User: The target is the growth inhibitor PemK from Rhodospirillales.

Target sequence: MPGFEVWDLLKVPFPYTNRPVRQHRPALVVRVVQSAGAPDLLWVLMVTSSSHRRWADDIDIDDFRAAGLPAPSMVRTAKIATIEAADAQRIGTLPAEHREAVMQVVAVLSSSLRDGCPPGQ

Starting nanobody, numbered sequentially like the target: DVQLVESGGGLVHPGGSLRLSCAASGRTRIIKTSGWFRQAPGKDREFVAAIRWNDGDTYYADSVQGRFTISRDNDKNSVYLQMNSLKPEDTAVYYCAAAYVYRLSTNPKWYYYWGRGTQVTVSS

Predicted structure:
Amino acid sequence: MPGFEVWDLLKVPFPYTNRPVRQHRPALVVRVVQSAGAPDLLWVLMVTSSSHRRWADDIDIDDFRAAGLPAPSMVRTAKIATIEAADAQRIGTLPAEHREAVMQVVAVLSSSLRDGCPPGQ
Amino acid sequence: DVQLVESGGGLVHPGGSLRLSCAASGRTRIIKTSGWFRQAPGKDREFVAAIRWNDGDTYYADSVQGRFTISRDNDKNSVYLQMNSLKPEDTAVYYCAAAYVYRLSTNPKWYYYWGRGTQVTVSS
């Protein structure tokens, strides 16, 4: 088993439509899905550089070096993906100080979808 | 962790002014927006105003637009609510709140940290 855990930061392959090779993207594990007879899956939130345009629900990663990231970065909580664990490489872990923020944002967005109400707007 | 402490509440006559302060301490750099909510006895908590720390952008409830001004002082980790032309219906406990995200939200569910509140009473 690949041994990934929630809060692991990963390097995952993601395709660019206008490039001949896949590029790797940082991503944050928020769920590990293990099923008998199937590949292990990870639910991830994409991580992006703080140099990109900020989205309303992004969570900053203040100590990016302690997280294993090469540059100031943000968890893009609105960009969820599912990947096979075999495709991922662990590069670090989300510092504990940001975990509560990520959990709260995910909970608010999920609650609004379940209830059919938009989150706070 | 983050602690929020409100001050500046009190008793004031209609038409008067008060300035509320909210001092934040602890891990304040994780906070991206702050706001003020209020609650009168027997009523639901009501949004008043919000401000984004990084750019100072603001949003106000219709009931206070033009009378109340939210501001921040990044150096003092403080948020203020200047309340002018006060009315009896502004009587409430005022709460400072803070959130992890840049969204200027009117929904209290987005605000994780809350102060204990400060009483504002507008009465003759």

Reply: Every structure and binding outcome here is a computed prediction, not a measurement.

User: Is binding to the target preserved in the nanobody's V101Y variant?

Reply: No, predicted binding falls sharply. Val101, in CDR3, rests against the target's Asp57, and with tyrosine there is no reliable pose. The ring may be too bulky for this spot. The starting design remains the parent.

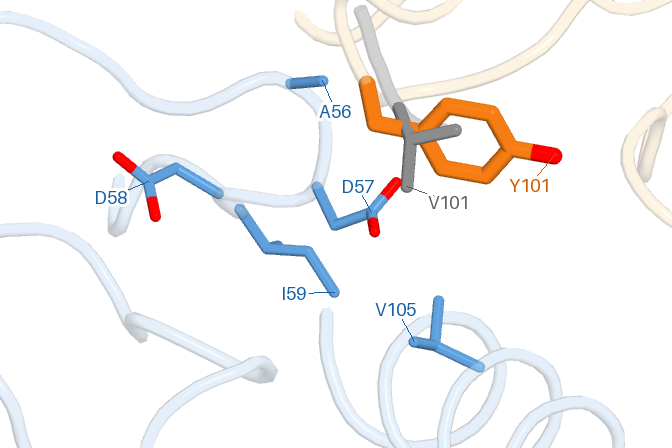
V101Y near the target's Asp57 and Val105, with the old side chain gray, the new one orange and target residues blue. Only one of the repeated predictions is pictured each time, with dashes for its possible hydrogen bonds; the text counts only contacts that most of the models share.

User: What verdict would you give Y100F?

Reply: Favourable; predicted binding goes up. This CDR3 ring still lies against the target's Ala101 and Gln104 but leaves Glu100, and the binder's Arg27 loses its hydrogen bond to the target's Glu97 backbone. Those losses don't explain the gain, but the hydroxyl appears dispensable. Y100F joins the parent.

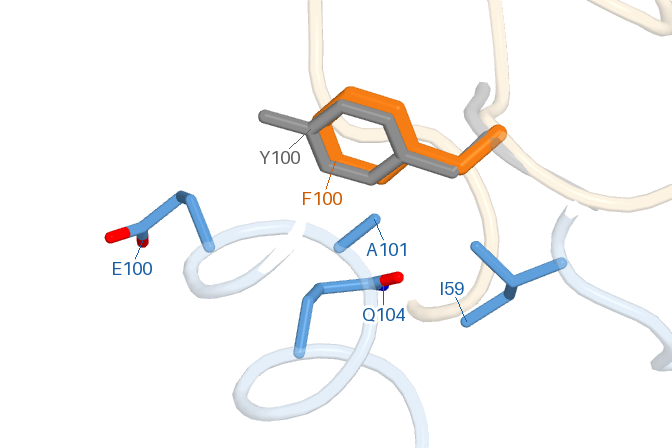
Y100F with the target's Glu100, Ala101 and Gln104.

User: Would you expect R27E with Y111R to destabilise the complex?

Reply: Yes, it is likely much destabilised. In the parent, Arg27 in CDR1 and Tyr111 in CDR3 only graze the target's Glu97 and Gln104, respectively. The variant has no dependable pose. Glutamate may be repelled by this acidic surface, but either substitution could be responsible, and neither is kept.

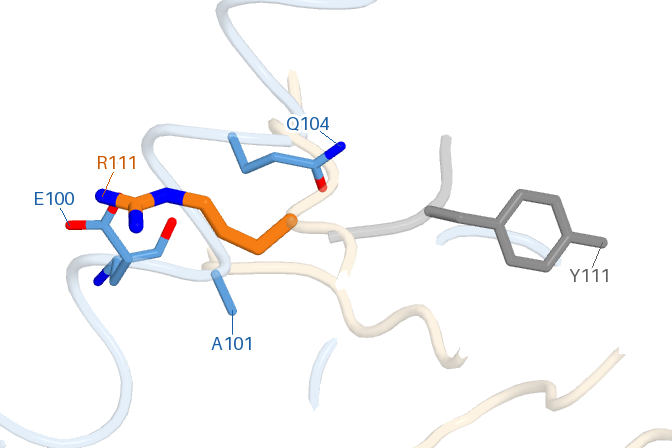
Y111R laid onto the parent's pose, near the target's Glu100, Ala101 and Gln104.

User: Is binding preserved with Y102K and Y112R?

Reply: No, it is predicted to be greatly reduced. In CDR3, Tyr102 lies against the target's Arg54 and Ala56 and hydrogen-bonds to both and to Asp60. Tyr112 covers the target's Glu100 and Gln104, hydrogen-bonding to the former. The variant finds no convincing pose, perhaps because flexible, charged chains replace flat rings poorly. The parent stands.

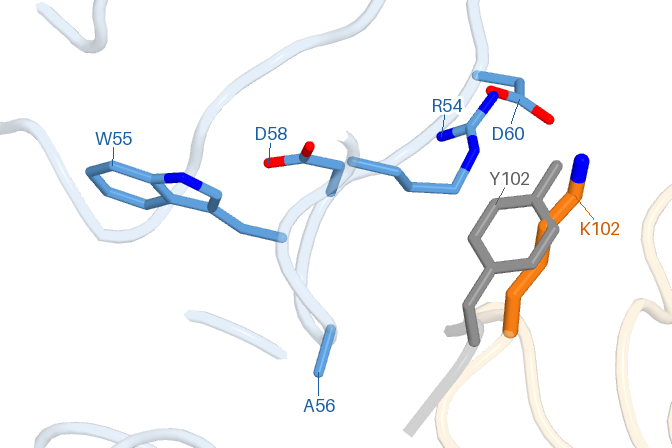
Y102K with the target's Arg54, Ala56 and Asp60.

User: What is your verdict on K109W with W110F?

Reply: Unfavourable; predicted binding drops steeply. Lys109 in CDR3 touches the target's Val108 and hydrogen-bonds to Ser111 and, through its backbone, Gln104. Trp110 nestles against the target's Asp57, Val105, Val108 and Leu109. No trustworthy pose remains. Phenylalanine may underfill that largely hydrophobic patch, or the new tryptophan may crowd it. Both are dropped.

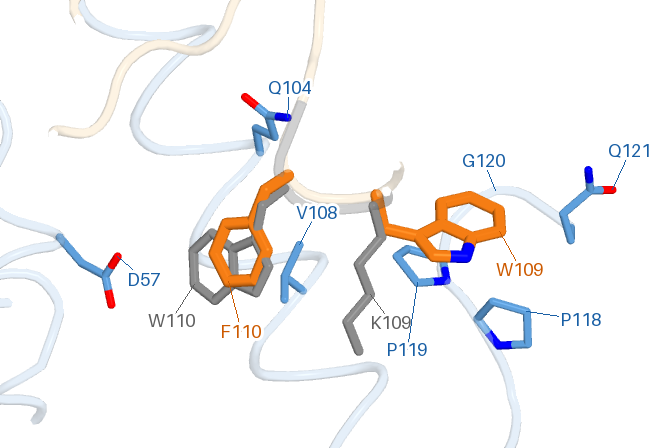
K109W and W110F near the target's Asp57, Gln104 and Val108.

User: Would V101M with R103H destabilise the complex?

Reply: Yes, severely, according to the prediction. Val101 touches the target's Asp57, while Arg103 in CDR3 forms a salt bridge with that aspartate and a backbone hydrogen bond with Ala56. The variant cannot be placed with confidence. Shorter, mostly neutral histidine probably cannot keep the bridge, though methionine may also fit badly. The parent is unchanged.

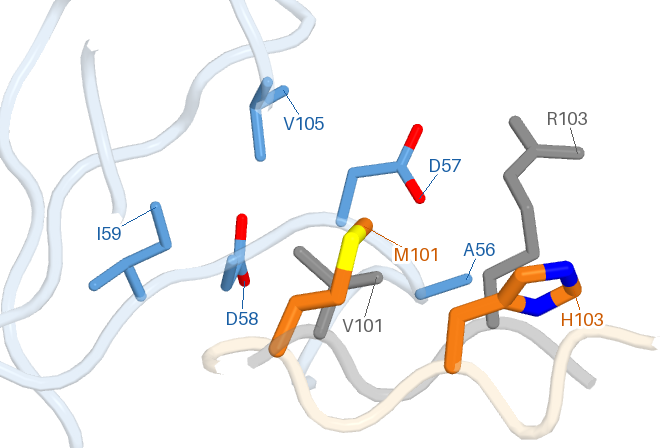
V101M and R103H near the target's Ala56, Asp57 and Val105.

User: Does binding survive R29E with Y102V?

Reply: No, predicted binding is far weaker. Arg29 in CDR1 forms salt bridges with the target's Asp62 and Glu97, so glutamate would bring like charges together. Valine removes the ring lying against the target's Arg54 and Ala56. Either could explain the lack of a reliable pose, and neither carries forward.

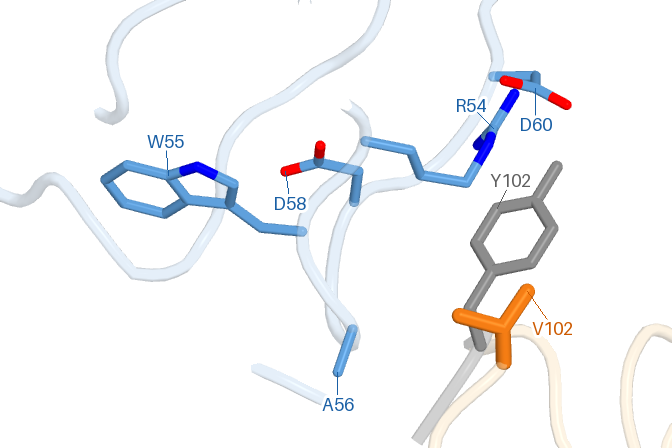
Y102V with the target's Arg54, Ala56 and Asp60.

User: How would you judge R103K with K109A?

Reply: Unfavourable; computed binding goes down a long way. Lys103 stays against the target's Ala56 and keeps the backbone bond, but the salt bridge to Asp57 disappears. Ala109 retains contact with the target's Gln104 and Val108 but loses Ser111. The binder's Arg27 regains its bond to the target's Glu97. Positive charge alone seems unable to hold the bridge, although either substitution may cause the drop. The parent stays.

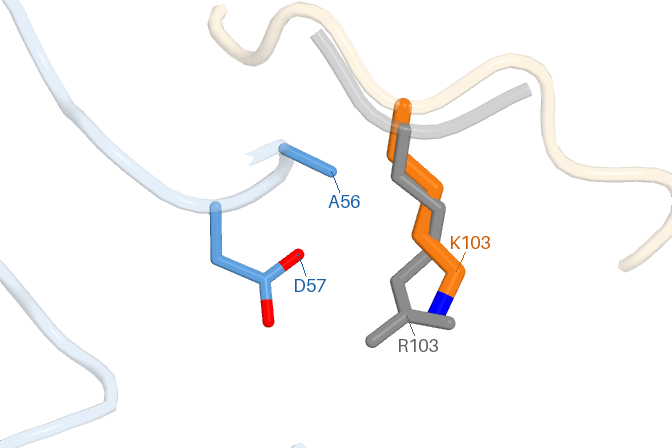
R103K with the target's Ala56 and Asp57.

User: Would you expect K32M with V101A to destabilise the complex?

Reply: Yes, it is likely far less stable. Methionine cannot form the salt bridge that Lys32 in CDR1 makes with the target's Asp60, and alanine offers less surface to Asp57 than valine. With no credible pose, their effects cannot be separated. Both are discarded.

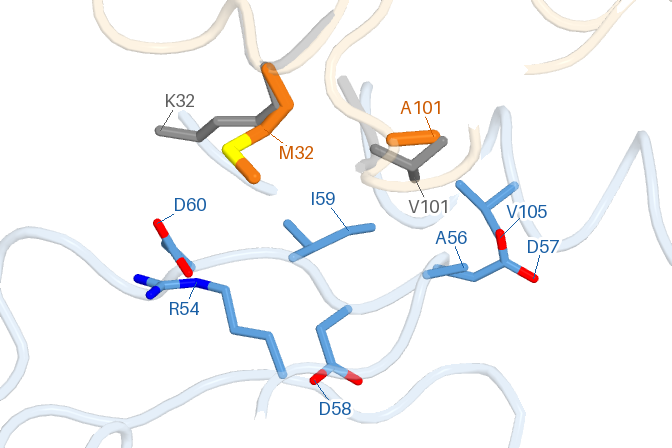
V101A and K32M laid onto the parent's pose, near the target's Asp57 and Asp60.

User: Is binding preserved with Y102W and T106G?

Reply: Preserved and improved, the prediction says. Trp102 keeps the packing against the target's Arg54 and Ala56 and the backbone bond to Ala56, but gives up tyrosine's hydrogen bonds to Arg54 and Asp60. The binder's Trp110 also loses contact with the target's Val105. Position 106 in CDR3 makes no lasting contact either way. A broader ring may suit the arginine, or glycine may relax the loop. Both enter the parent.

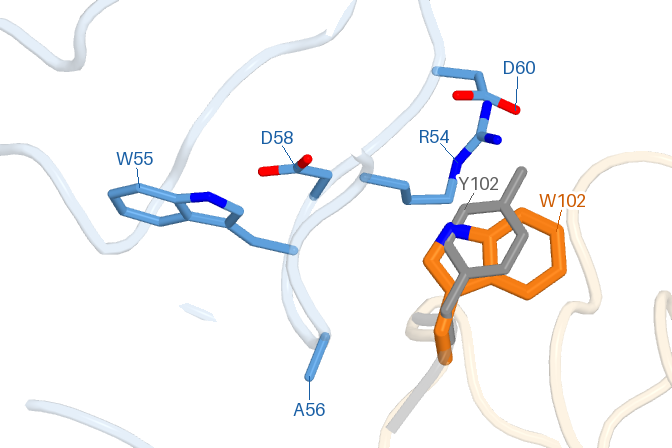
Y102W with the target's Arg54, Ala56 and Asp60.

User: What verdict would you give N54D with P108E?

Reply: Favourable; modelled binding rises. The binder's Asn54 in CDR2 has no stable contact, whereas aspartate forms a salt bridge with the target's Arg54. The binder's Arg52 now also sits near that arginine, a possible repulsion. Position 108 in CDR3 has no persistent contact before or after. The bridge is a plausible cause, though it is not tested alone. Both are kept.

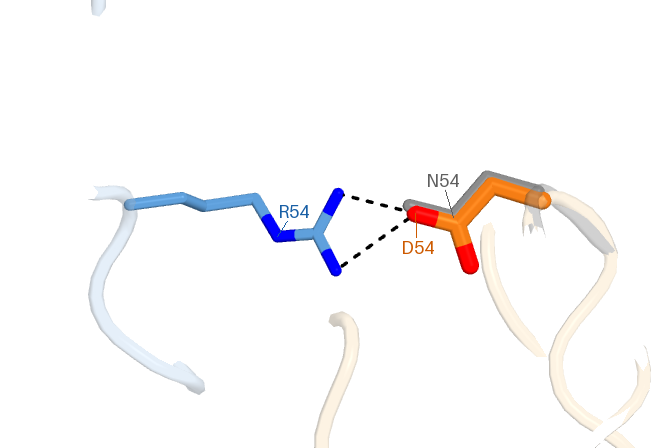
The binder's N54D with the target's Arg54.

User: Would N107L with Y112Q destabilise the complex?

Reply: Yes, a large destabilisation is predicted. Gln112 touches and hydrogen-bonds to the target's Gln104 but loses tyrosine's hold on Glu100. The binder's Phe100 and Lys109 also lose their contacts with Gln104. Position 107 in CDR3 has no steady contact in either form, so the missing tyrosine is the likelier cause. The parent is retained.

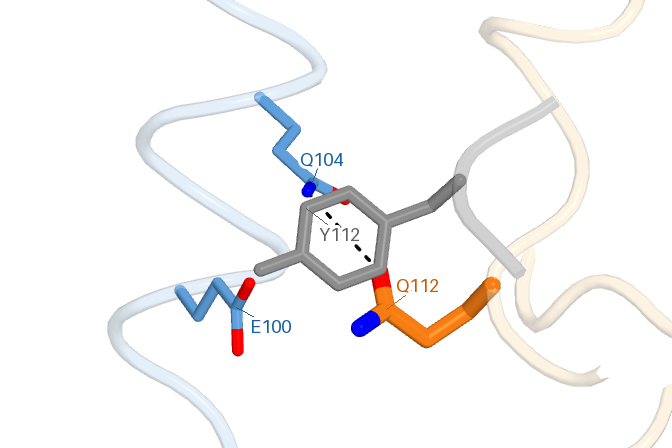
Y112Q with the target's Glu100 and Gln104.

User: Is binding preserved with R27N and G106V?

Reply: No, it is predicted to fall substantially. In this parent, Arg27 rests on the target's Glu97 and hydrogen-bonds to its backbone, while asparagine scarcely reaches it. Val106 brushes the target's Gln121, where glycine had no lasting contact. Lost reach and charge, or a stiffer loop, could be responsible. Neither is adopted.

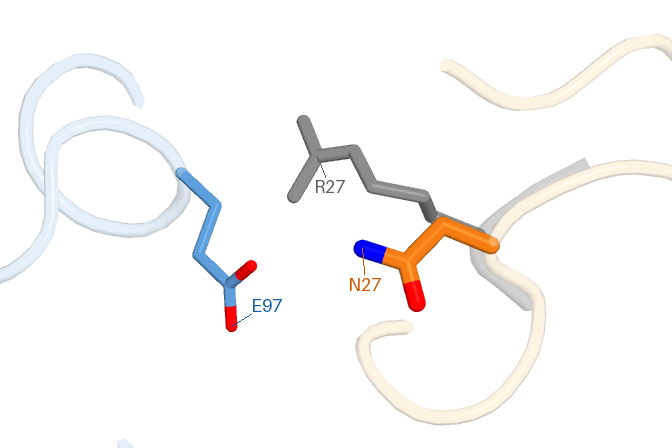
R27N with the target's Glu97.

User: What is your verdict on F100L with Y112F?

Reply: Unfavourable; predicted binding goes down markedly. Leu100 keeps the target's Ala101 but loses Gln104, and Phe112 keeps Gln104 but loses Glu100, including the hydrogen bond. The binder's Lys109 and Trp110 also let go of the target's Gln104 and Leu109, respectively. The ring at 100, the hydroxyl at 112, or both may brace CDR3 against this helix. The parent stands.

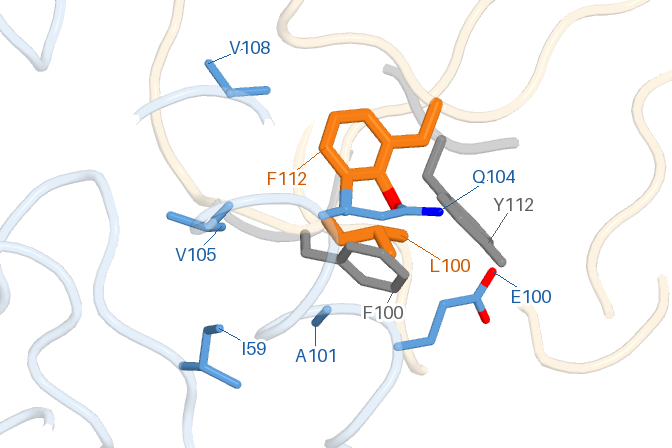
F100L and Y112F with the target's Glu100, Ala101 and Gln104.

User: Would you expect Y59Q with V101P to destabilise the complex?

Reply: No, the complex is likely stabilised. Pro101 touches the target's Asp57 and Val105, just as valine does in this parent, and the binder's Arg103 gains contact with the target's Gly120. Position 59 in CDR2 makes no consistent contact either way. Compact proline may hold the loop in a suitable shape, though its effect is not isolated. Both carry forward.

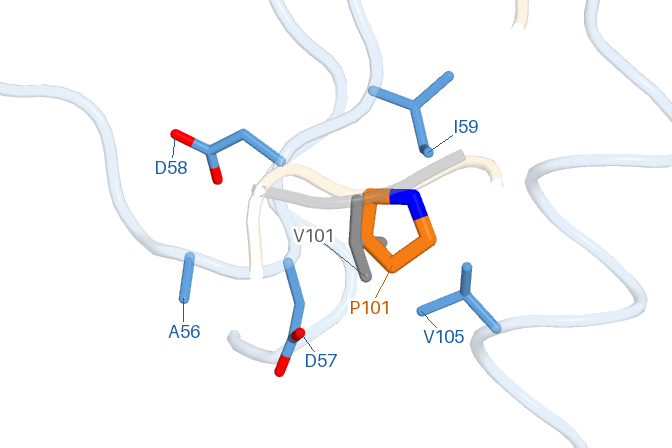
V101P with the target's Asp57 and Val105.

User: Which design is best overall?

Reply: That last variant, carrying N54D, Y59Q, Y100F, V101P, Y102W, T106G and P108E. It has a confidently modelled interface and is predicted to bind far better than the starting nanobody.

Final sequence: DVQLVESGGGLVHPGGSLRLSCAASGRTRIIKTSGWFRQAPGKDREFVAAIRWDDGDTQYADSVQGRFTISRDNDKNSVYLQMNSLKPEDTAVYYCAAAFPWRLSGNEKWYYYWGRGTQVTVSS

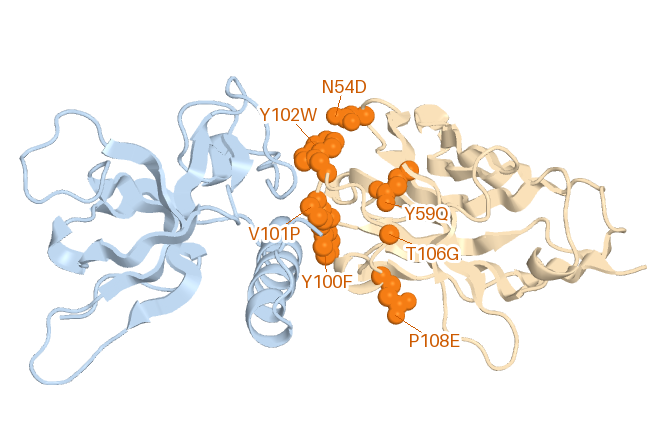
The final complex, with the target pale blue, the binder pale orange and side chains that differ from the start as orange spheres.

User: What does this target want from a binder?

Reply: The predictions favour a CDR3 that spans the target's loop around Asp57 and the neighbouring helix. Against the helix, they favour the binder's Phe100 on Ala101 and Gln104, Lys109 and Trp110 around Val108, and Tyr112 hydrogen-bonding to Glu100. Against the loop, they favour a compact residue such as proline at binder position 101, a large aromatic at 102 on Arg54 and Ala56, and arginine at 103 bridging to Asp57.

Around that core, they favour complementary charges: the binder's Arg27, Arg29 and Lys32 facing the target's Glu97, Asp62 and Asp60, and the binder's Asp54 facing the target's Arg54.

They disfavour tyrosine at binder position 101, removing or reversing the positive charges in CDR1, replacing Arg103 or Tyr112, and trading the interface rings for smaller or charged side chains. Apart from V101Y and Y100F, these lessons come from paired substitutions, so each position's share remains an inference.